Fitting a minibinder to a Tir chaperone family protein

How does a small protein grip a surface that is part oily and part polar? This site on a Tir chaperone family protein from Pseudomonadota is largely helical, with hydrocarbon side chains lying among amides and charges. A binder must cover the former while repaying the latter for any water it displaces. The structures and binding effects described here are all computed, and none has been measured.

Target sequence: MNTLQARISMELFLVQRGYANPGDSLFDGAGQATFRSSSGVECLLWIPEGQTCLYFYAPVLELTYVGDATLLAEALALNLNPTLTQGGTLALNPANGHLLLRHALDMEIDADGLERQMEAFLSSAGQLRERFQRAQQAPVADPTQRPIPPFNTRLQQRQFR

Starting binder, 88 residues: MKFRLADFGLKKFDEYEFEDFSSPYNAIATIYKNGEPVGIIGIARLKDGNLYVIIENLEKDEKRTLTYPIESEDEIAEIVKEVVRKYL

Backbone model:
Amino acid sequence: MNTLQARISMELFLVQRGYANPGDSLFDGAGQATFRSSSGVECLLWIPEGQTCLYFYAPVLELTYVGDATLLAEALALNLNPTLTQGGTLALNPANGHLLLRHALDMEIDADGLERQMEAFLSSAGQLRERFQRAQQAPVADPTQRPIPPFNTRLQQRQFR
Amino acid sequence: MKFRLADFGLKKFDEYEFEDFSSPYNAIATIYKNGEPVGIIGIARLKDGNLYVIIENLEKDEKRTLTYPIESEDEIAEIVKEVVRKYL
């Protein structure tokens, strides 16, 4: 199966299983498609040119409110827990600074297996999004109880761009 | 329902030959003319019973999506032939 066949097969699956409506092509020229789950999780699908691997991405934290290195350290620690990530990986999008859940899947899986993998990913992304949103909305810690500078302060001061 | 294009007798017709591929619950094939790949076709039956067809013309780099009401699977072979003749 080549890349074009993989993209067509995925589009057929998404329409047949109700993730998308019949109509215009779901995959763009870069091999990307987006949909929203029934629980409101935004998901990007990507089948890169020259590949038949399927990549899932879902945003779990919008870093415009993250100056706290503790949230980034928690994300890295969660990557050691396959029960919470369901085989995905938390990663930082360098273009916008958003935290994403990422998963890669070989498309040689059957349709029921693909649906199970997608539902596990969407469930994990929803739970992680809730987790990080609660942590981001928590009151700022009392400065008198913070003897060590926050990790995020060092990240914000570094000019890697 | 799971189906392959070969199950509907669509291995060869006119100047076209089909090479079926495994895919999740849908039939997909590369279409050859004189040994050259000229198209990709995929079909799936939707929950409402309609046939959903994706056809890509590899020579023109054109992709189309089509939906056909069908009463039985016996109609699939002729629909696929018409789609191939029209768009390839």
């Amino acid at each position: 199966m080549n890349t074009l066949q993989a993209r067509i097969s995925m589009e057929l699956f998404l329409v047949q299983r109700g993730y998308a409506n019949p109509g215009d092509s779901l995959f763009d020229g870069a091999g990307q498609a987006t949909f929203r789950s029934s629980s409101g999780v935004e998901c990007l699908l990507w089948i890169p040119e020259g590949q038949t691997c399927l990549y899932f991405y879902a945003p779990v934290l919008e870093l415009t409110y993250v100056g706290d290195a503790t949230l980034l350290a928690e994300a890295l620690a969660l990557n050691l827990n396959p029960t919470l990530t369901q085989g995905g990986t938390l990663a930082l999008n360098p273009a916008n600074g958003h935290l994403l859940l990422r998963h890669a899947l070989d498309m040689e899986i059957d349709a029921d297996g693909l649906e199970r993998q997608m539902e596990a990913f969407l469930s994990s992304a929803g739970q992680l999004r809730e987790r990080f949103q609660r942590a981001q909305q928590a009151p700022v810690a009392d400065p008198t109880q913070r003897p060590i500078p926050p990790f995020n302060t060092r990240l914000q001061q570094r000019q890697f761009r | 329902m799971k189906f392959r294009l070969a199950d509907f007798g669509l291995k060869k017709f006119d100047e076209y030959e089909f090479e079926d591929f495994s895919s999740p619950y849908n039939a997909i094939a590369t279409i050859y003319k004189n040994g050259e790949p000229v198209g990709i076709i995929g079909i799936a039956r939707l929950k409402d019973g309609n046939l959903y067809v994706i056809i890509e013309n590899l020579e023109k780099d054109e992709k189309r999506t089509l939906t056909y009401p069908i009463e039985s699977e016996d109609e699939i072979a002729e629909i696929v032939k018409e789609v191939v003749r029209k768009y390839l």

Substitutions are always in the binder. Each design is made from, and compared with, the best so far, called the working design.

Problem. Binder loop residue Y25 rests against target A111, and N26, on strand 2, against target L12. What do Y25S and N26F do together?

Solution. Predicted binding is much stronger, and this becomes the working design. S25 meets target Q16 and hydrogen-bonds to R17 and E115, while F26 lies against target S9, L12, F13 and A111. Serine probably suits the polar edge and phenylalanine the oily patch, though their shares cannot be separated.

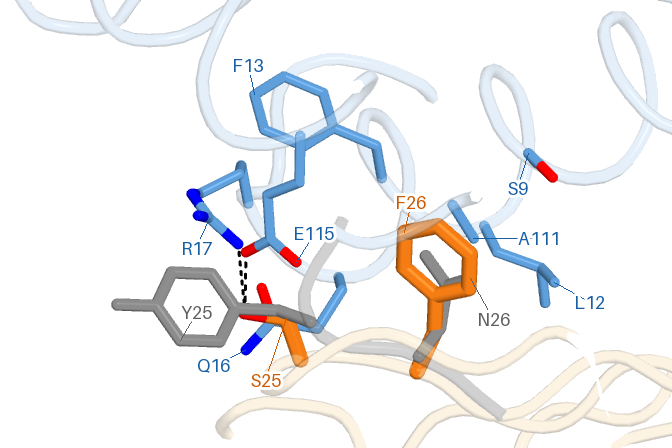
Y25S and N26F near target L12, F13, R17 and E115, with old side chains gray, new ones orange and target residues blue. Here and below, any dashes link polar atoms that lie close in one sampled model; the description keeps to bonds found in a majority of the models.

Problem. Binder F21, on strand 1, touches target Q5. What does a hydroxyl bring in F21Y?

Solution. Predicted affinity is essentially unchanged, so F21 stays. The tyrosine only grazes target Q5 and A111, apparently finding no partner for its hydroxyl.

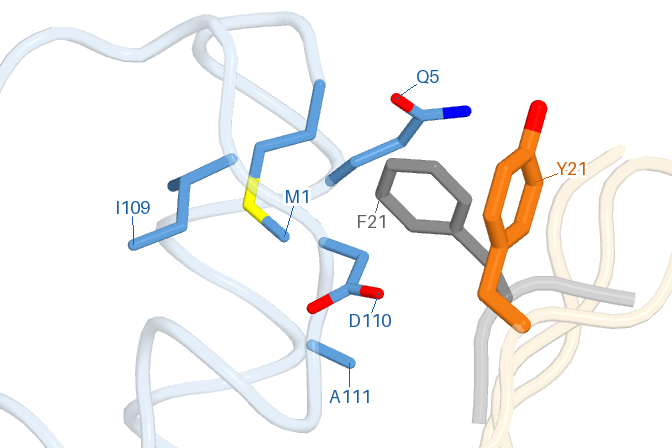
F21Y near target Q5, D110 and A111.

Problem. Binder I28, on strand 2, contacts target Q5 and I8; I43, on strand 3, just brushes target L12. How do I28K and I43V fare?

Solution. The design ranks about level and is set aside. K28 hydrogen-bonds to target S9 and forms a salt bridge with E115, while V43 remains marginal. Binder S25 loses its bonds to that same glutamate, so one interaction may simply replace another.

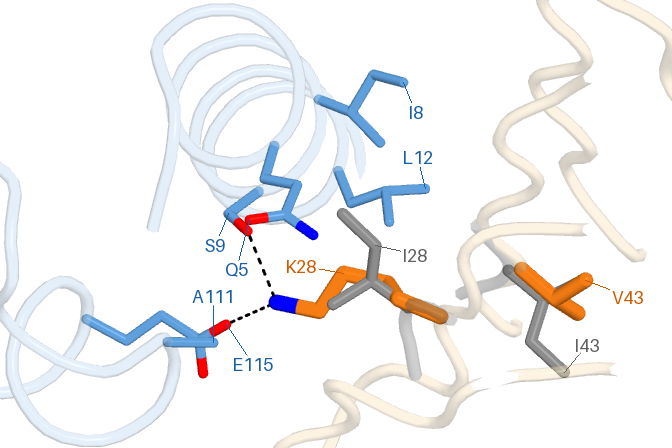
I28K and I43V with target I8, S9, L12 and E115.

Problem. Binder K63, on strand 5, forms a salt bridge with target E11, and binder M1 has no lasting contact. What follows from M1G and K63E?

Solution. Predicted binding holds steady, and neither is kept. G1 stays out of the interface. E63 sits near the like charge of target E11 but pairs with target R7, which may compensate.

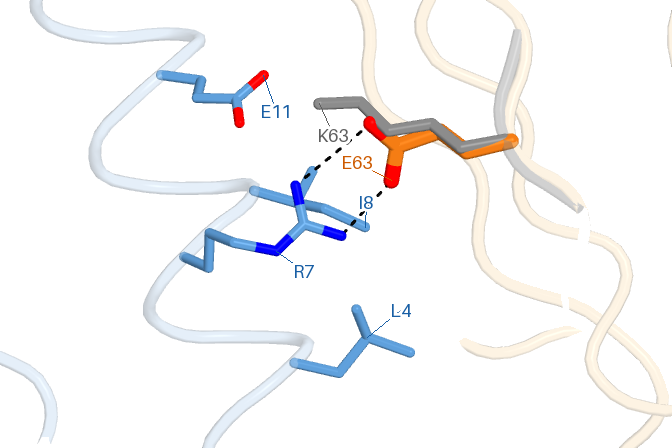
K63E near target R7 and E11.

Problem. Binder S25 hydrogen-bonds to target R17 and E115. Y52, on strand 4, touches target V15 and P22 and hydrogen-bonds to E11 and the G23 backbone. What about S25E with Y52V?

Solution. The pair is predicted to bind far more weakly and is dropped. E25 bridges to target R17 but approaches the negative D112 and gives up the E115 bonds. V52 scarcely reaches target L12 and V15. Either change could be responsible on this evidence.

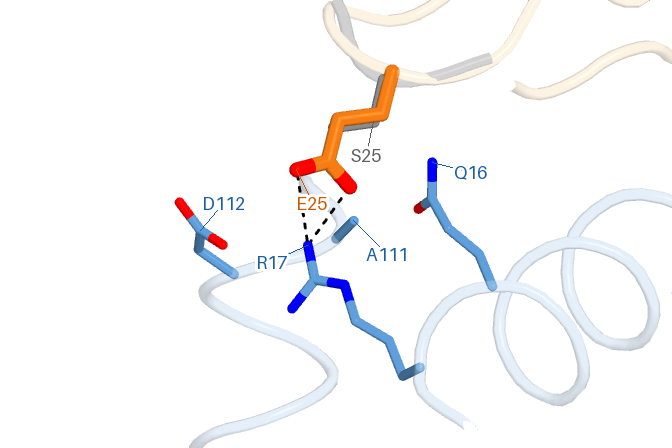
S25E near target Q16, R17 and D112.

Problem. Binder P24, in the loop, leans on target D112. How does P24K compare?

Solution. It ranks much the same, so proline remains. K24 gains a salt bridge with target E119 and a backbone hydrogen bond to E115, perhaps offset by its nearness to the positive R17.

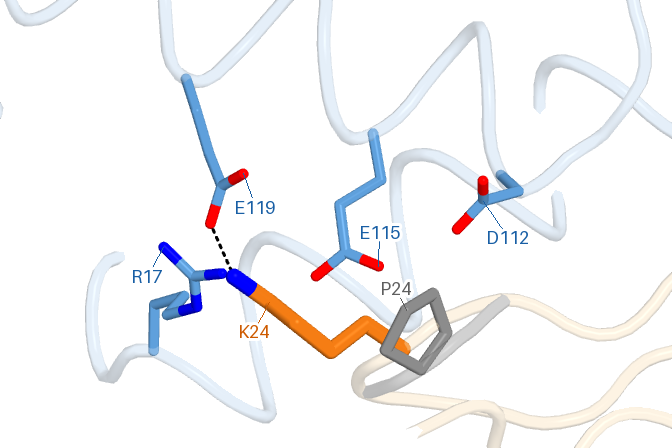
P24K among target R17, D112, E115 and E119.

Problem. What if F21K replaces the binder ring touching target Q5 with a flexible, charged chain?

Solution. No real change in binding is expected, and the lysine is not adopted. It only skims target A111, suggesting that the ring's contact with Q5 is worth little.

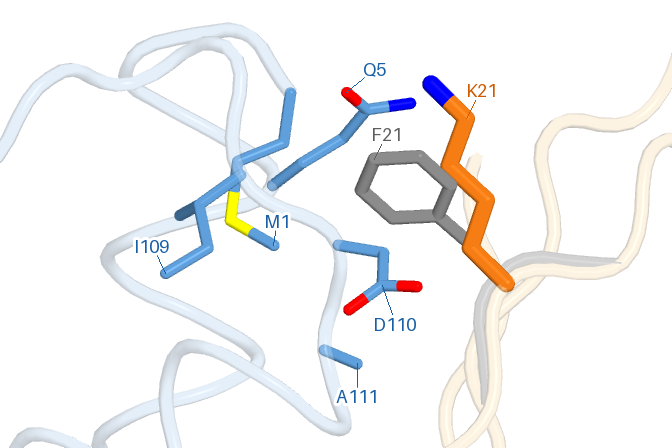
F21K near target Q5, D110 and A111.

Problem. What does Y52V do alone, removing the binder tyrosine that bonds to target E11 and G23?

Solution. Predicted affinity hardly moves, and Y52 stays. V52 still touches target P22, and binder T65 settles against target P22 and G23, possibly compensating. This points to S25E as the main liability in the earlier pair.

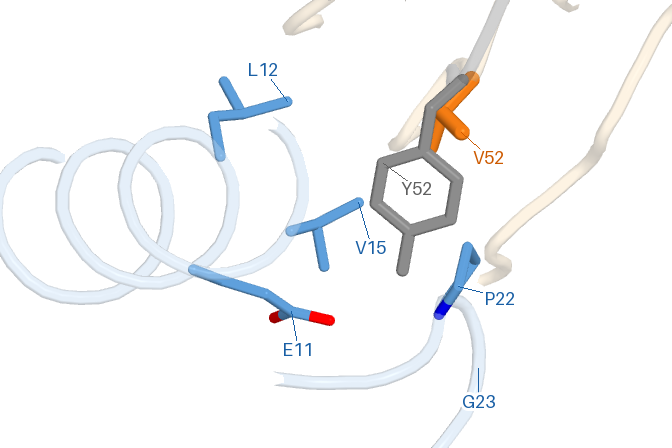
Y52V with target E11, V15, P22 and G23.

Problem. Binder E56, on strand 4, lies against target L4. Does shortening it with E56D matter?

Solution. The ranking is about even, leaving the working design as it is. Aspartate also reaches target L4, so the extra carbon seems unnecessary.

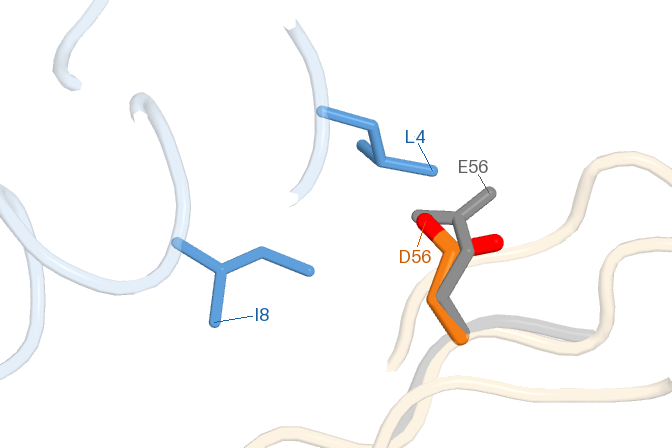
E56D beside target L4 and I8.

Problem. Binder loop residue D14 has no stable target contact, whereas S25 bonds to target R17 and E115. What happens with D14G and S25L?

Solution. Together they are expected to hurt badly, and both are discarded. L25 touches target Q16 and E115 but makes none of serine's hydrogen bonds, a plausible cost. G14 makes no lasting contact, although glycine could loosen its loop.

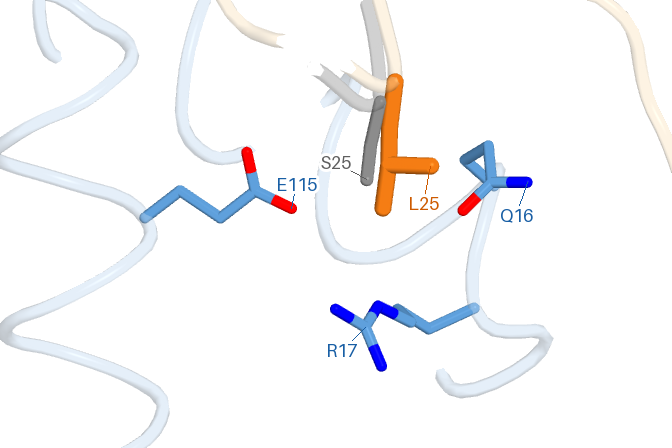
S25L near target Q16, R17 and E115.

Problem. Binder T65, on strand 5, lightly brushes target E11 and G23. What comes of removing a methyl with T65S?

Solution. Predicted binding is about as before, and threonine is retained. Serine is equally peripheral, so the methyl probably contributes little.

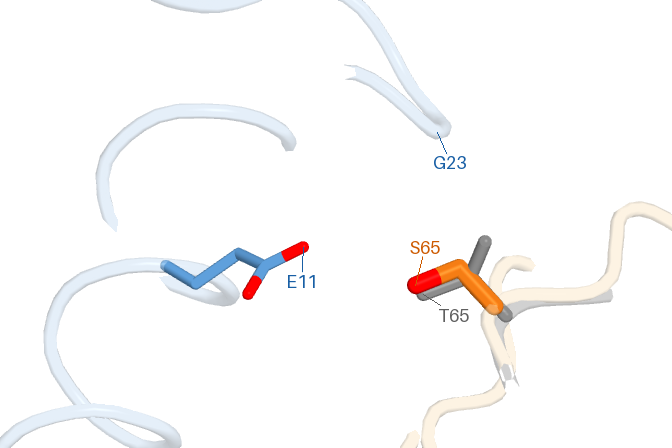
T65S near target E11 and G23.

Problem. Binder S25 bonds to target R17 and E115, while G42, on strand 3, hardly reaches target L12. How do S25D and G42I turn out?

Solution. The design ranks far worse and is rejected. Its placement on the target is too uncertain for contacts to be read. Aspartate might repel target E115, or isoleucine might crowd a space that suits glycine, but both ideas are conjecture.

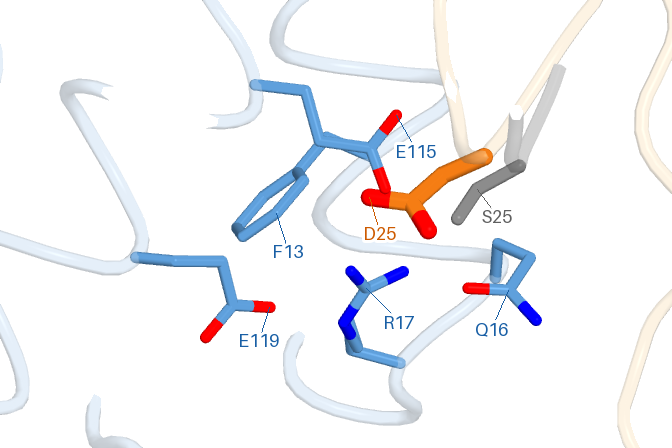
S25D, laid onto the earlier design's pose, near target Q16, R17 and E115.

Problem. Binder I54, on strand 4, nestles against target I8, E11 and L12. What is the effect of I54R?

Solution. Predicted affinity is similar, so isoleucine stays. R54 keeps the contact with target I8 and forms a salt bridge with E11, but binder K63 loses its own. The glutamate appears merely to change partners.

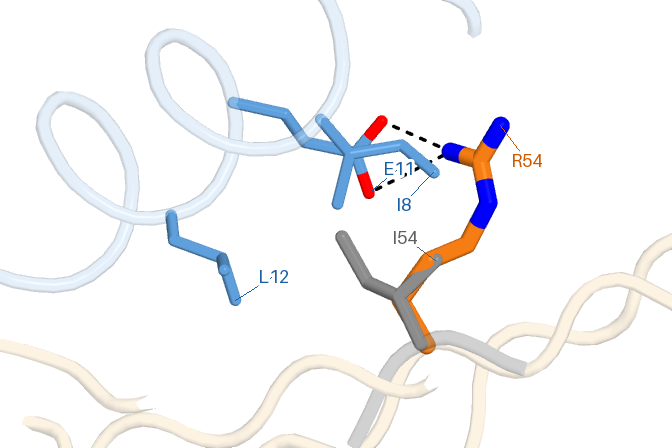
I54R against target I8, E11 and L12.

Problem. What does S25L do by itself to the binder position that bonds to target R17 and E115?

Solution. Predicted binding is weaker, and serine is kept. The modelled pose shifts, placing L25 against target S9, D110, A111 and L114, and binder S23 also loses its bond to target E115. The new contacts apparently cannot repay the lost hydrogen bonds.

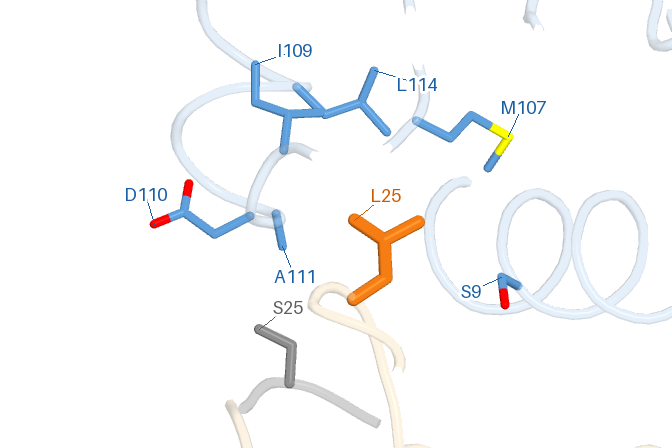
S25L with target S9, D110, A111 and L114.

Problem. On binder strand 3, I43 grazes target L12, and L46 contacts target V15 and P22. What do I43F and L46K change?

Solution. The design ranks on a par with the working design and is not carried forward. F43 remains at the fringe. K46 keeps leucine's partners, presumably through the hydrocarbon part of its chain.

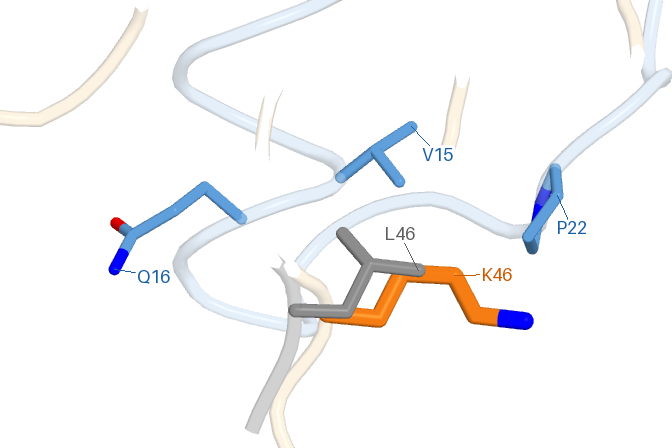
L46K near target V15, Q16 and P22.

Problem. Binder I43 is in faint contact with target L12, and I54 sits against target I8, E11 and L12. How about I43L with I54H?

Solution. The expected effect is neutral, and neither is kept. L43 is still marginal. H54 touches target I8 and hydrogen-bonds to E11, while binder K63 loses its salt bridge, which again looks like an even exchange.

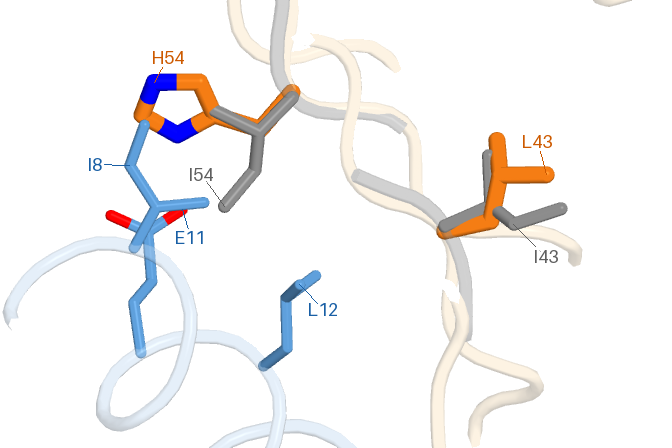
I54H and I43L with target I8, E11 and L12.

Problem. Binder A44, on strand 3, sits against target Q16, and K63 pairs with target E11. What results from A44K and K63Q?

Solution. Predicted affinity is much lower, so both are dropped. K44 still touches target Q16, but Q63 forms no salt bridge. Binder S25 loses its backbone bond to target E115, and binder L46 leaves target V15. Since the design containing K63E gave up the E11 bridge without penalty, crowding by K44 is the likelier cause, though it is not tested alone.

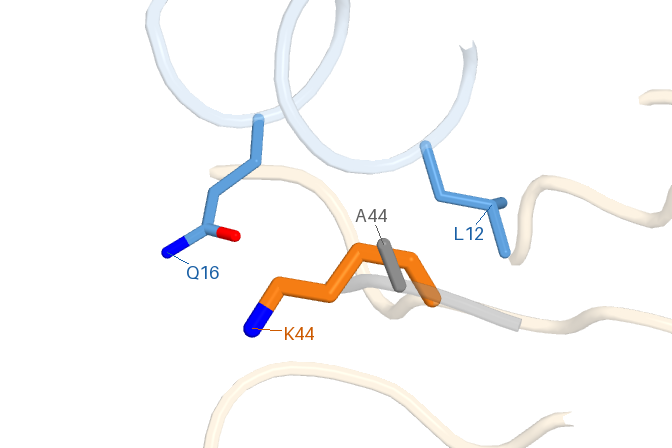
A44K near target L12 and Q16.

Problem. Binder F21 rests on target Q5. What does an amide do here, in F21Q?

Solution. This design is predicted to bind more tightly and becomes the working design. Q21 lies against target D110 and hydrogen-bonds to the A111 backbone, while binder S25 gains a bond to target Q16. Glutamine seems to have the reach and geometry for a bond that neither tyrosine nor lysine makes here.

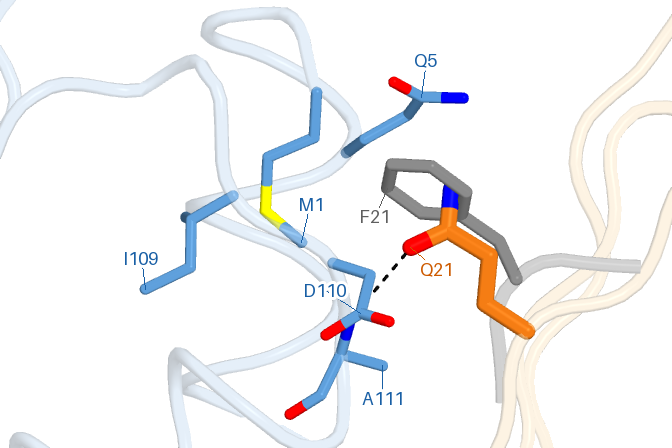
F21Q near target Q5, D110 and A111.

The best design overall carries F21Q, Y25S and N26F. It ranks far better than the start, and its interface is predicted with confidence.

Final binder: MKFRLADFGLKKFDEYEFEDQSSPSFAIATIYKNGEPVGIIGIARLKDGNLYVIIENLEKDEKRTLTYPIESEDEIAEIVKEVVRKYL

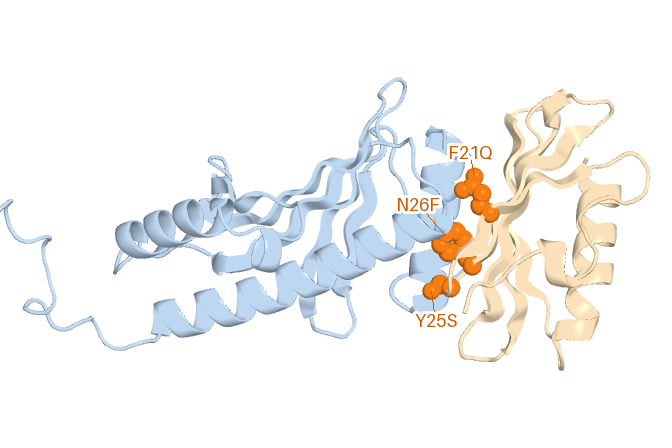
The final complex, with the target pale blue, the binder pale orange and side chains that differ from the start as orange spheres.

What, then, does this target want? The predictions favor a hydrophobic cover for target I8, L12, F13 and V15, supplied by binder F26, I28, L46, Y52 and I54. Beside it, they favor precise, uncharged hydrogen bonding: serine at binder 25 for target Q16, R17 and E115, supported by binder S23, and glutamine at 21 for the target A111 backbone.

Binder positions 24, 43, 46, 52, 54, 56 and 65 tolerate the alternatives tried, and new salt bridges bring no predicted gain where they displace existing bonds or sit near like charges. The predictions argue against leucine at binder 25 and, less directly, against acids there. They also suggest keeping 42 and 44 small, although larger residues at those positions are only tested alongside other substitutions.